# Fitting a nanobody to a charged helical face

How does a binder cover greasy side chains while satisfying the charges beside them? The target, a plasmid stabilization protein from Alphaproteobacteria, poses this problem on a largely helical face that mixes hydrophobic residues with acids and an arginine.

Target sequence: MPSVRYTRRARNDVDEIIEYIAHDNPSAAETFFHRLVGKFYDLAQSPLMGREHTEFGAEVRLLPFGNYIIFYRPETSGVIIVRVLHGARHLPAAFNSEG

Starting nanobody: QVQLQESGGGLVQAGDSLRLSCAASGRTFGASVVGWFRQAPGKEREFVAGIDLLDGSTHYADFVKGRFTISRDNVKNTVYLQMNSLKPEDTAVYYCAAAFTSRGYRRPEAYAYWGQGTQVTVSS

The two are predicted to dock like this:
Amino acid sequence: MPSVRYTRRARNDVDEIIEYIAHDNPSAAETFFHRLVGKFYDLAQSPLMGREHTEFGAEVRLLPFGNYIIFYRPETSGVIIVRVLHGARHLPAAFNSEG
Amino acid sequence: QVQLQESGGGLVQAGDSLRLSCAASGRTFGASVVGWFRQAPGKEREFVAGIDLLDGSTHYADFVKGRFTISRDNVKNTVYLQMNSLKPEDTAVYYCAAAFTSRGYRRPEAYAYWGQGTQVTVSS
């Protein structure tokens, strides 16, 4: 079975996004959570789906997901999620920040 | 919607073990964290143990002191609480709960879904 792993930053990114959405609409946050995690498993099944963007690091790929960008790396048995960031942010600065 | 159902409670003697189960309706928990809480008569609900369903990390209340172990079976969509070396002080209703974020996992207010509870009674 393909696996999904998370960096500490990515795990925090997911919490931040879900809490942000839930503040205004808890039902929407729940729906978004399911769609997001489902997409992570789609990536684990097809790790080359995203476009390579080595300016963010070796083997880093990006996949748009709604208003967000999923940053990940392929692994032997799936993917590791590196960051999940809002697409309106200045991505080089946001990618390198703590949050 | 996620519906949670606990099982495995009962009456045991001090020193015995019990394994509690928390089953989610449907195919998945659909959550970031599953936590176990307990509530003794006249007391507030308190955190016992939690498991992060995304990264697999586990967390325990200080009073557990290695006596309890939380685990999951992804195939059965079930979370377990193995309780060893039970003491009369562990007597309580045990609840499982699910949350969509891992922040505040020790506080009941962070959890969106709750089971109905299973009674654990430990006699001396």

Numbering is sequential along each chain, with no antibody scheme applied. All structures and binding outcomes here are predictions, with no measurements behind them.

At the start, the binder's CDR1 touches target F33, CDR2 meets Y6, R11 and F33, and CDR3 reaches the acids D15, E16, E19 and E30. Each step modifies the best design so far and is compared with it.

## Step 1: S32F and A110G

What happens with an aromatic ring in CDR1 and a glycine in CDR3?

Result: Predicted binding is much weaker. Binder S32 touches target F33, and F32 adds H34, but the pose shifts. Binder L54 loses F33 and T101 loses E19, suggesting that the ring displaces the other loops. Position 110 has no steady contact either way.

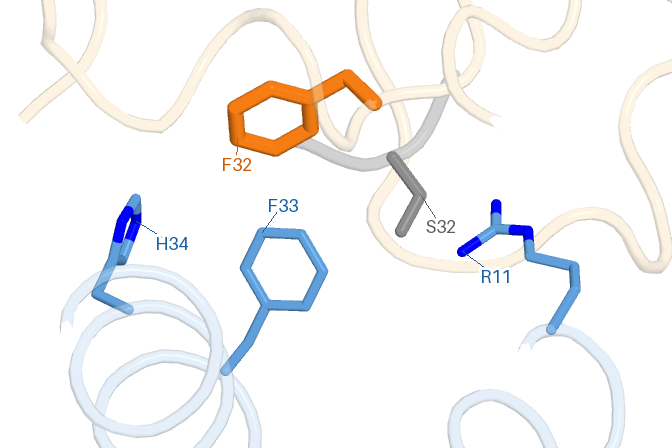
S32F near target R11, F33 and H34, with the old side chain gray, the new one orange and target residues blue. Here and below, any dashes link polar atoms that lie close in one sampled model; the discussion ignores those that don't recur across predictions.

## Step 2: S32R and Y113W

How does a CDR1 arginine fare alongside a CDR3 tryptophan?

Result: The pair comes out far behind in the prediction. Binder R32 keeps target F33, forms a salt bridge with D15 and hydrogen-bonds to the R11 backbone. However, W113 lacks tyrosine's hydrogen bond to target E30, binder D52 loses its R11 salt bridge, and T101 loses packing. Either substitution could be responsible.

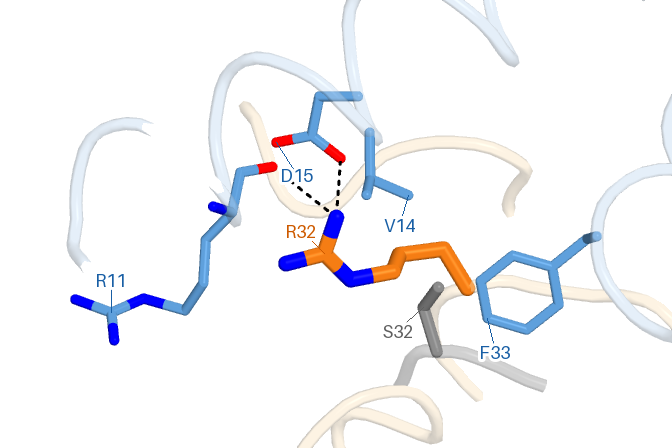
S32R near target R11, V14, D15 and F33.

## Step 3: D52E and T101K

What follows from lengthening a CDR2 acid and adding a CDR3 lysine?

Result: The variant is far inferior by the score. Binder D52 normally pairs with target R11, while T101 rests against D15, I18 and E19. Lysine might suit those acids, but no reliable pose emerges to explain the loss.

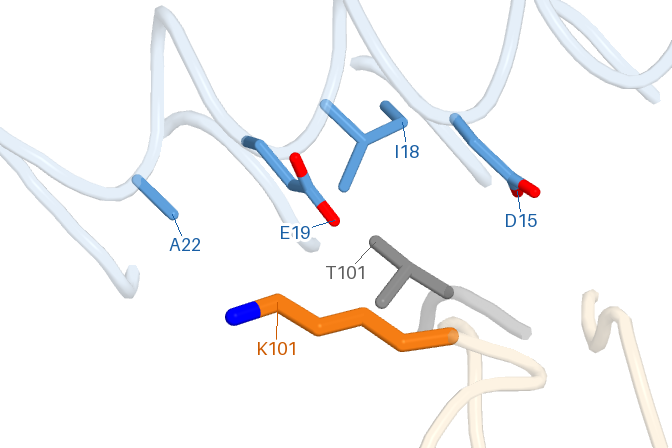
T101K near target D15, I18, E19 and A22.

## Step 4: T28N and S32Y

What do an amide and a phenol bring to CDR1?

Result: The change is computed to be strongly unfavorable. Binder N28, at a previously unengaged position, and Y32 both hydrogen-bond to target H34. Yet binder L54 loses F33 and T101 loses E19, as in step 1, again casting suspicion on a ring at 32.

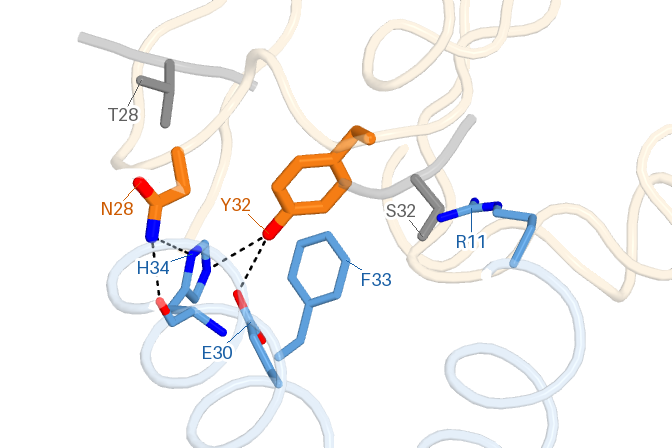
S32Y and T28N near target R11, E30, F33 and H34.

## Step 5: S32F and T101P

How does the CDR1 phenylalanine combine with a CDR3 proline?

Result: Predicted binding is far weaker. Proline restricts the backbone and removes the hydroxyl with which binder T101 bonds to target E19. The pose is too uncertain to assign blame.

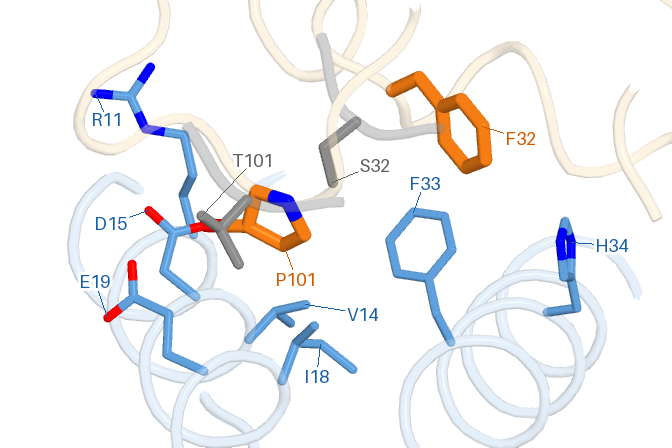
T101P and S32F near target D15, I18, E19 and F33.

## Step 6: S102G and Y113Q

What happens when CDR3 gives up two hydroxyls?

Result: This design comes out behind in the prediction. Binder G102 keeps the backbone hydrogen bond to target D15 but loses serine's side-chain bond. Q113 makes no lasting contact, whereas tyrosine holds E30. A new bond from binder T101 to D15 apparently cannot compensate.

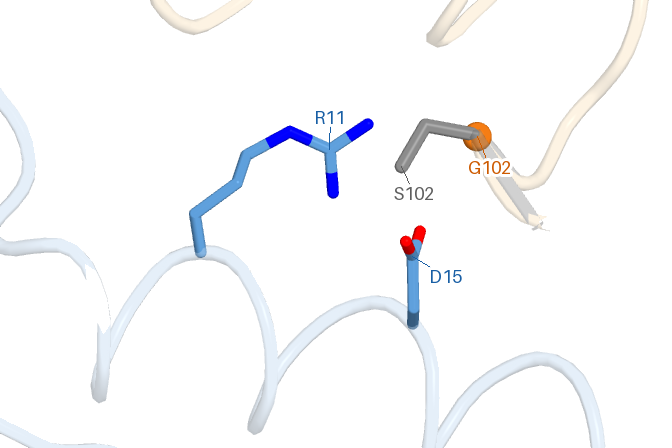
S102G near target R11 and D15.

## Step 7: S32D and A99K

What is the effect of an acid in CDR1 and a base in CDR3?

Result: By the score, the pair is greatly inferior. No dependable pose is found, so the cause is unclear. Binder A99 has no steady target contact to lose, while D32 would put a negative charge beside target F33 and within reach of D15's repulsion.

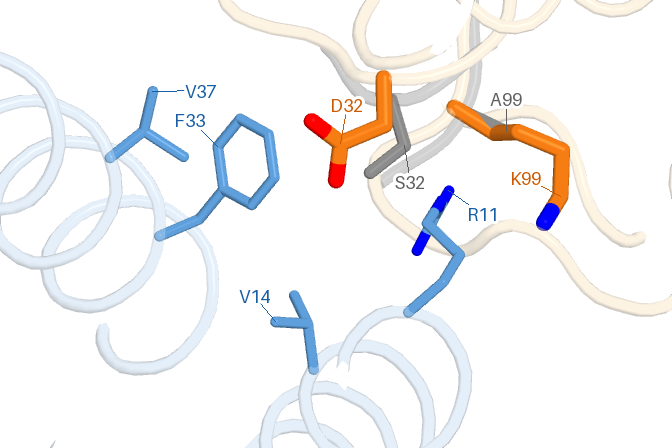
S32D and A99K, laid onto the earlier design's pose, near target R11, V14, F33 and V37.

## Step 8: D52E and F100I

How does the longer CDR2 acid fare with a branched side chain in CDR3?

Result: Predicted binding becomes much weaker. Binder E52 only grazes target R11, so equal charge does not preserve the salt bridge. I100 touches A22 instead of the E30 and F33 that phenylalanine covers, and binder S32 and T101 also lose contacts.

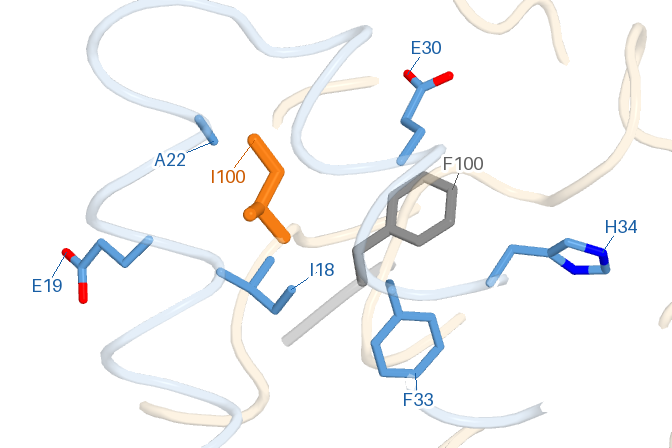
F100I near target A22, E30 and F33.

## Step 9: D52E and R103A

What if D52E accompanies the removal of a CDR3 arginine?

Result: The combination is computed to be highly unfavorable. Alanine cannot replace binder R103's salt bridges to target E16 and E19. That is a plausible cost, but the pose is unresolved and D52E may contribute.

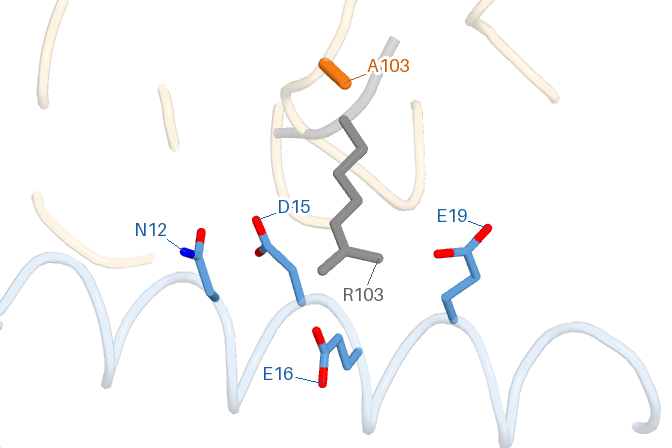
R103A near target N12, D15, E16 and E19.

## Step 10: F100Y and S102G

What comes of adding one CDR3 hydroxyl and removing another?

Result: The variant falls far behind in the prediction. Binder Y100 gains a hydrogen bond to target E30 but leaves F33, and G102 again loses the side-chain bond to D15. The new bond seems insufficient to cover these losses.

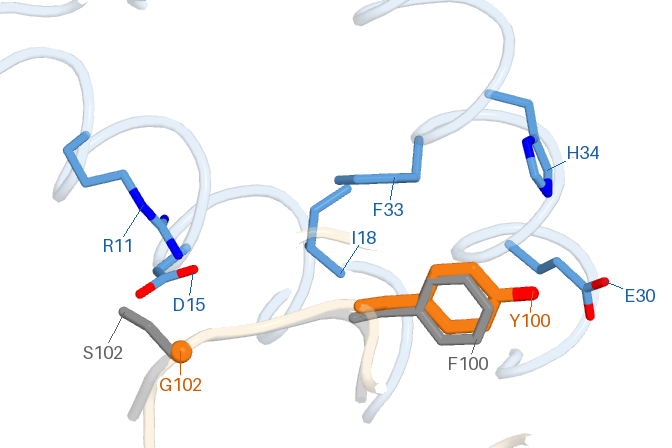
F100Y and S102G near target D15, E30 and F33.

## Step 11: S32F and D55Y

How do aromatic rings in both CDR1 and CDR2 perform?

Result: They prove far inferior by the score. Binder F32 touches target F33 and H34, and Y55 lies against R8 and R11, where aspartate only brushes R11. These added contacts do not explain the decline, though an acid beside two arginines is gone.

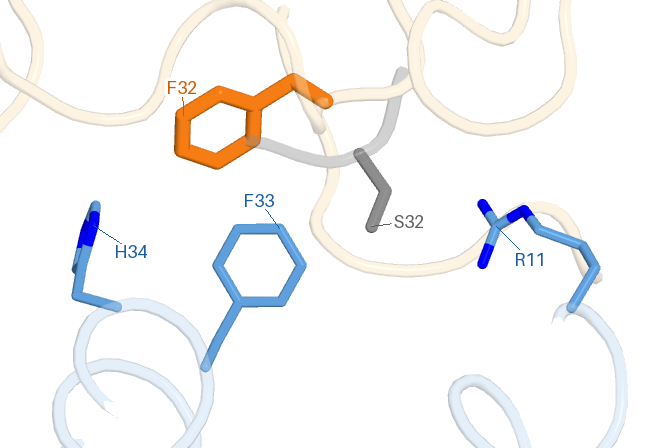
S32F near target R11, F33 and H34.

## Step 12: D52Y and T101Y

What do tyrosines in CDR2 and CDR3 do?

Result: Predicted binding is considerably weaker. Binder Y52 trades the salt bridge with target R11 for packing. Y101 loses I18 and the hydrogen bond to E19, and binder R103 loses its E16 salt bridge. Bulk appears to substitute poorly for these polar pairings.

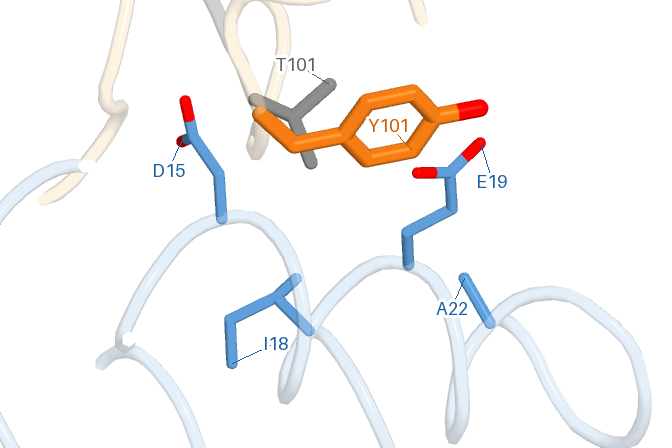
T101Y near target D15, I18, E19 and A22.

## Step 13: S32F and F100Y

How does the CDR1 phenylalanine pair with a CDR3 tyrosine?

Result: The prediction puts this pair far behind. Binder Y100 keeps phenylalanine's contacts, F32 adds target H34, and binder R27 gains a salt bridge to D42. But binder L54 loses F33 and T101 loses E19, the pattern of steps 1 and 4.

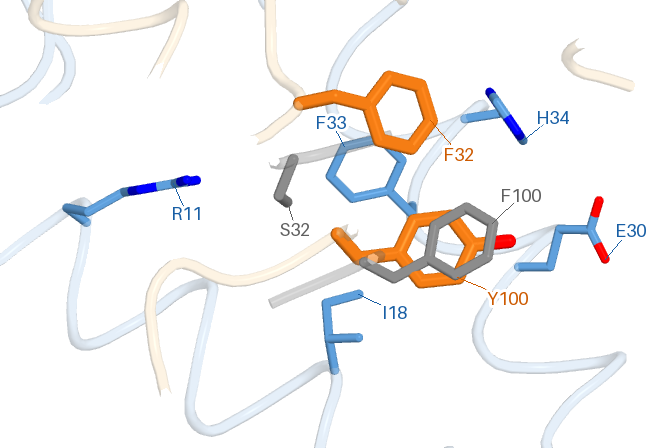
F100Y and S32F near target E30, F33 and H34.

## Step 14: A31F and F100H

What happens with a ring at CDR1 position 31 and histidine in CDR3?

Result: Predicted binding is stronger, and both substitutions are carried forward. Binder A31 scarcely reaches target F33, whereas F31 lies against E30. H100 gives up F33 but keeps E30 and hydrogen-bonds to it. A compact polar ring may suit this acid, although Y100 makes such a bond too in step 10, and F31 may share the credit.

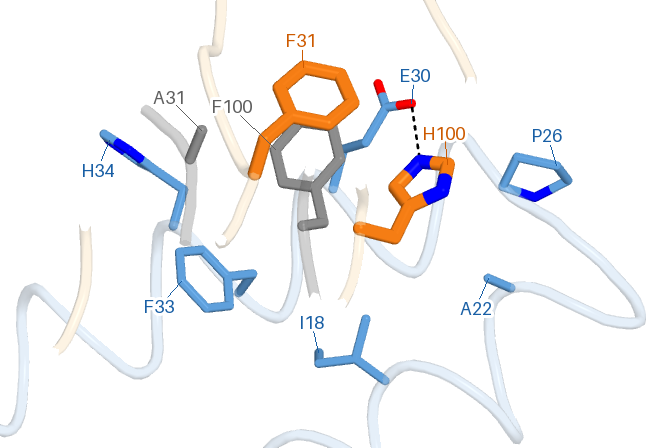
F100H and A31F near target A22, P26, E30 and F33.

## Step 15: T28A and S32F

How do these CDR1 substitutions behave alongside F31 and H100?

Result: They are computed to be very unfavorable. Binder A28 gains target V37 and F32 retains F33, but the pose shifts. Binder H100 loses its E30 hydrogen bond, L54 loses F33, and D55 loses the R11 salt bridge it has in the best design so far.

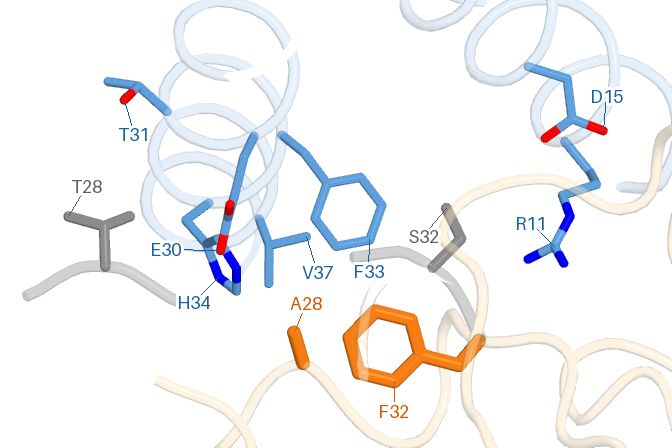
S32F and T28A near target E30, F33, H34 and V37.

## Step 16: S32R and T101S

What does the CDR1 arginine do when paired with a CDR3 serine?

Result: This variant is superior by the score, and both substitutions are kept. Binder R32 retains target F33 and adds the D15 salt bridge and R11 backbone bond. S101 trades threonine's I18 contact for hydrogen bonds to D15 and E19. Binder L54 gains F40, though D52 loses R11.

R32 makes the same contacts in step 2, so the difference probably lies in its company: Y113 is intact, and F31, H100 and S101 are present.

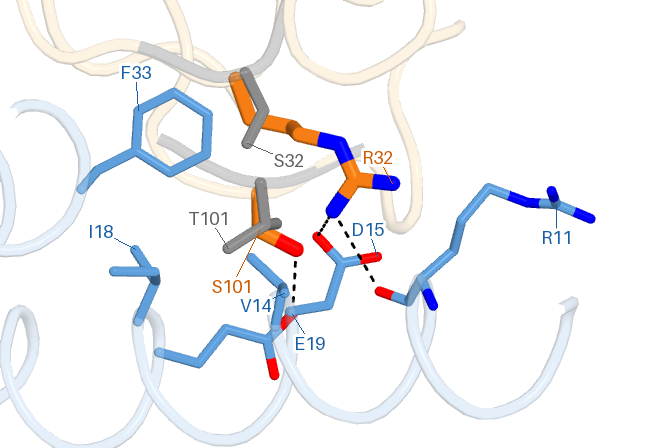
T101S and S32R near target R11, D15, E19 and F33.

## Step 17: R27P and L54A

What follows from a CDR1 proline and a shorter CDR2 side chain?

Result: Predicted binding is much weaker. Binder R27 bonds to target S27 and E30, while L54 covers Y6, R11, V14, F33 and F40. Neither replacement offers that chemistry, but no trustworthy pose remains to show which loss matters more.

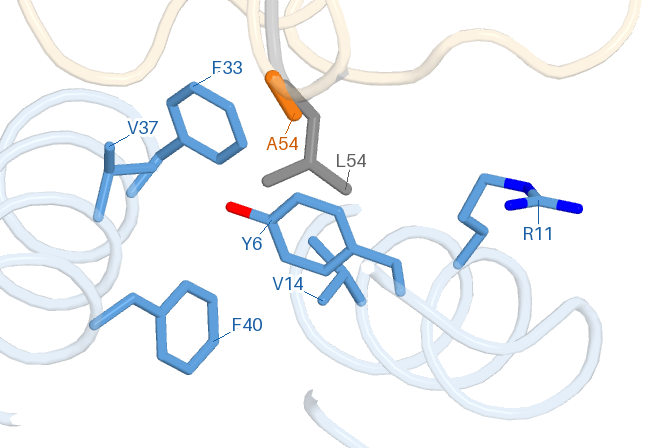
L54A, laid onto the earlier design's pose, near target Y6, V14, F33 and F40.

## What this target wants

The best design comes from step 16 and carries A31F, S32R, F100H and T101S. Its modelled interface is confident, and it comes out far ahead of the start in the prediction.

Final nanobody: QVQLQESGGGLVQAGDSLRLSCAASGRTFGFRVVGWFRQAPGKEREFVAGIDLLDGSTHYADFVKGRFTISRDNVKNTVYLQMNSLKPEDTAVYYCAAAHSSRGYRRPEAYAYWGQGTQVTVSS

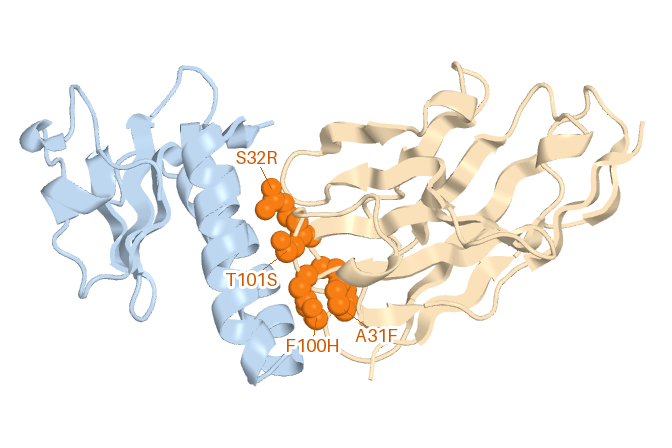
The final complex, with the target pale blue, the binder pale orange and side chains that differ from the start as orange spheres.

The predictions favor positive charges and hydrogen-bond donors facing the target's acids. Binder R32, S101 and S102 meet D15, and R103 pairs with E16 and E19. Binder R27, H100 and Y113 bond to E30, with F31 packed against it. Hydrophobic L54 covers the patch around target F33, while binder D55 pairs with R11.

Because the substitutions come in pairs, individual credit remains an inference. The predictions argue against aromatic rings at binder position 32, against lysine, proline or tyrosine at 101, and against replacing D52, even though its salt bridge can be spared. They also favor keeping the hydroxyls at 102 and 113 and the full side chains of R27, L54 and R103.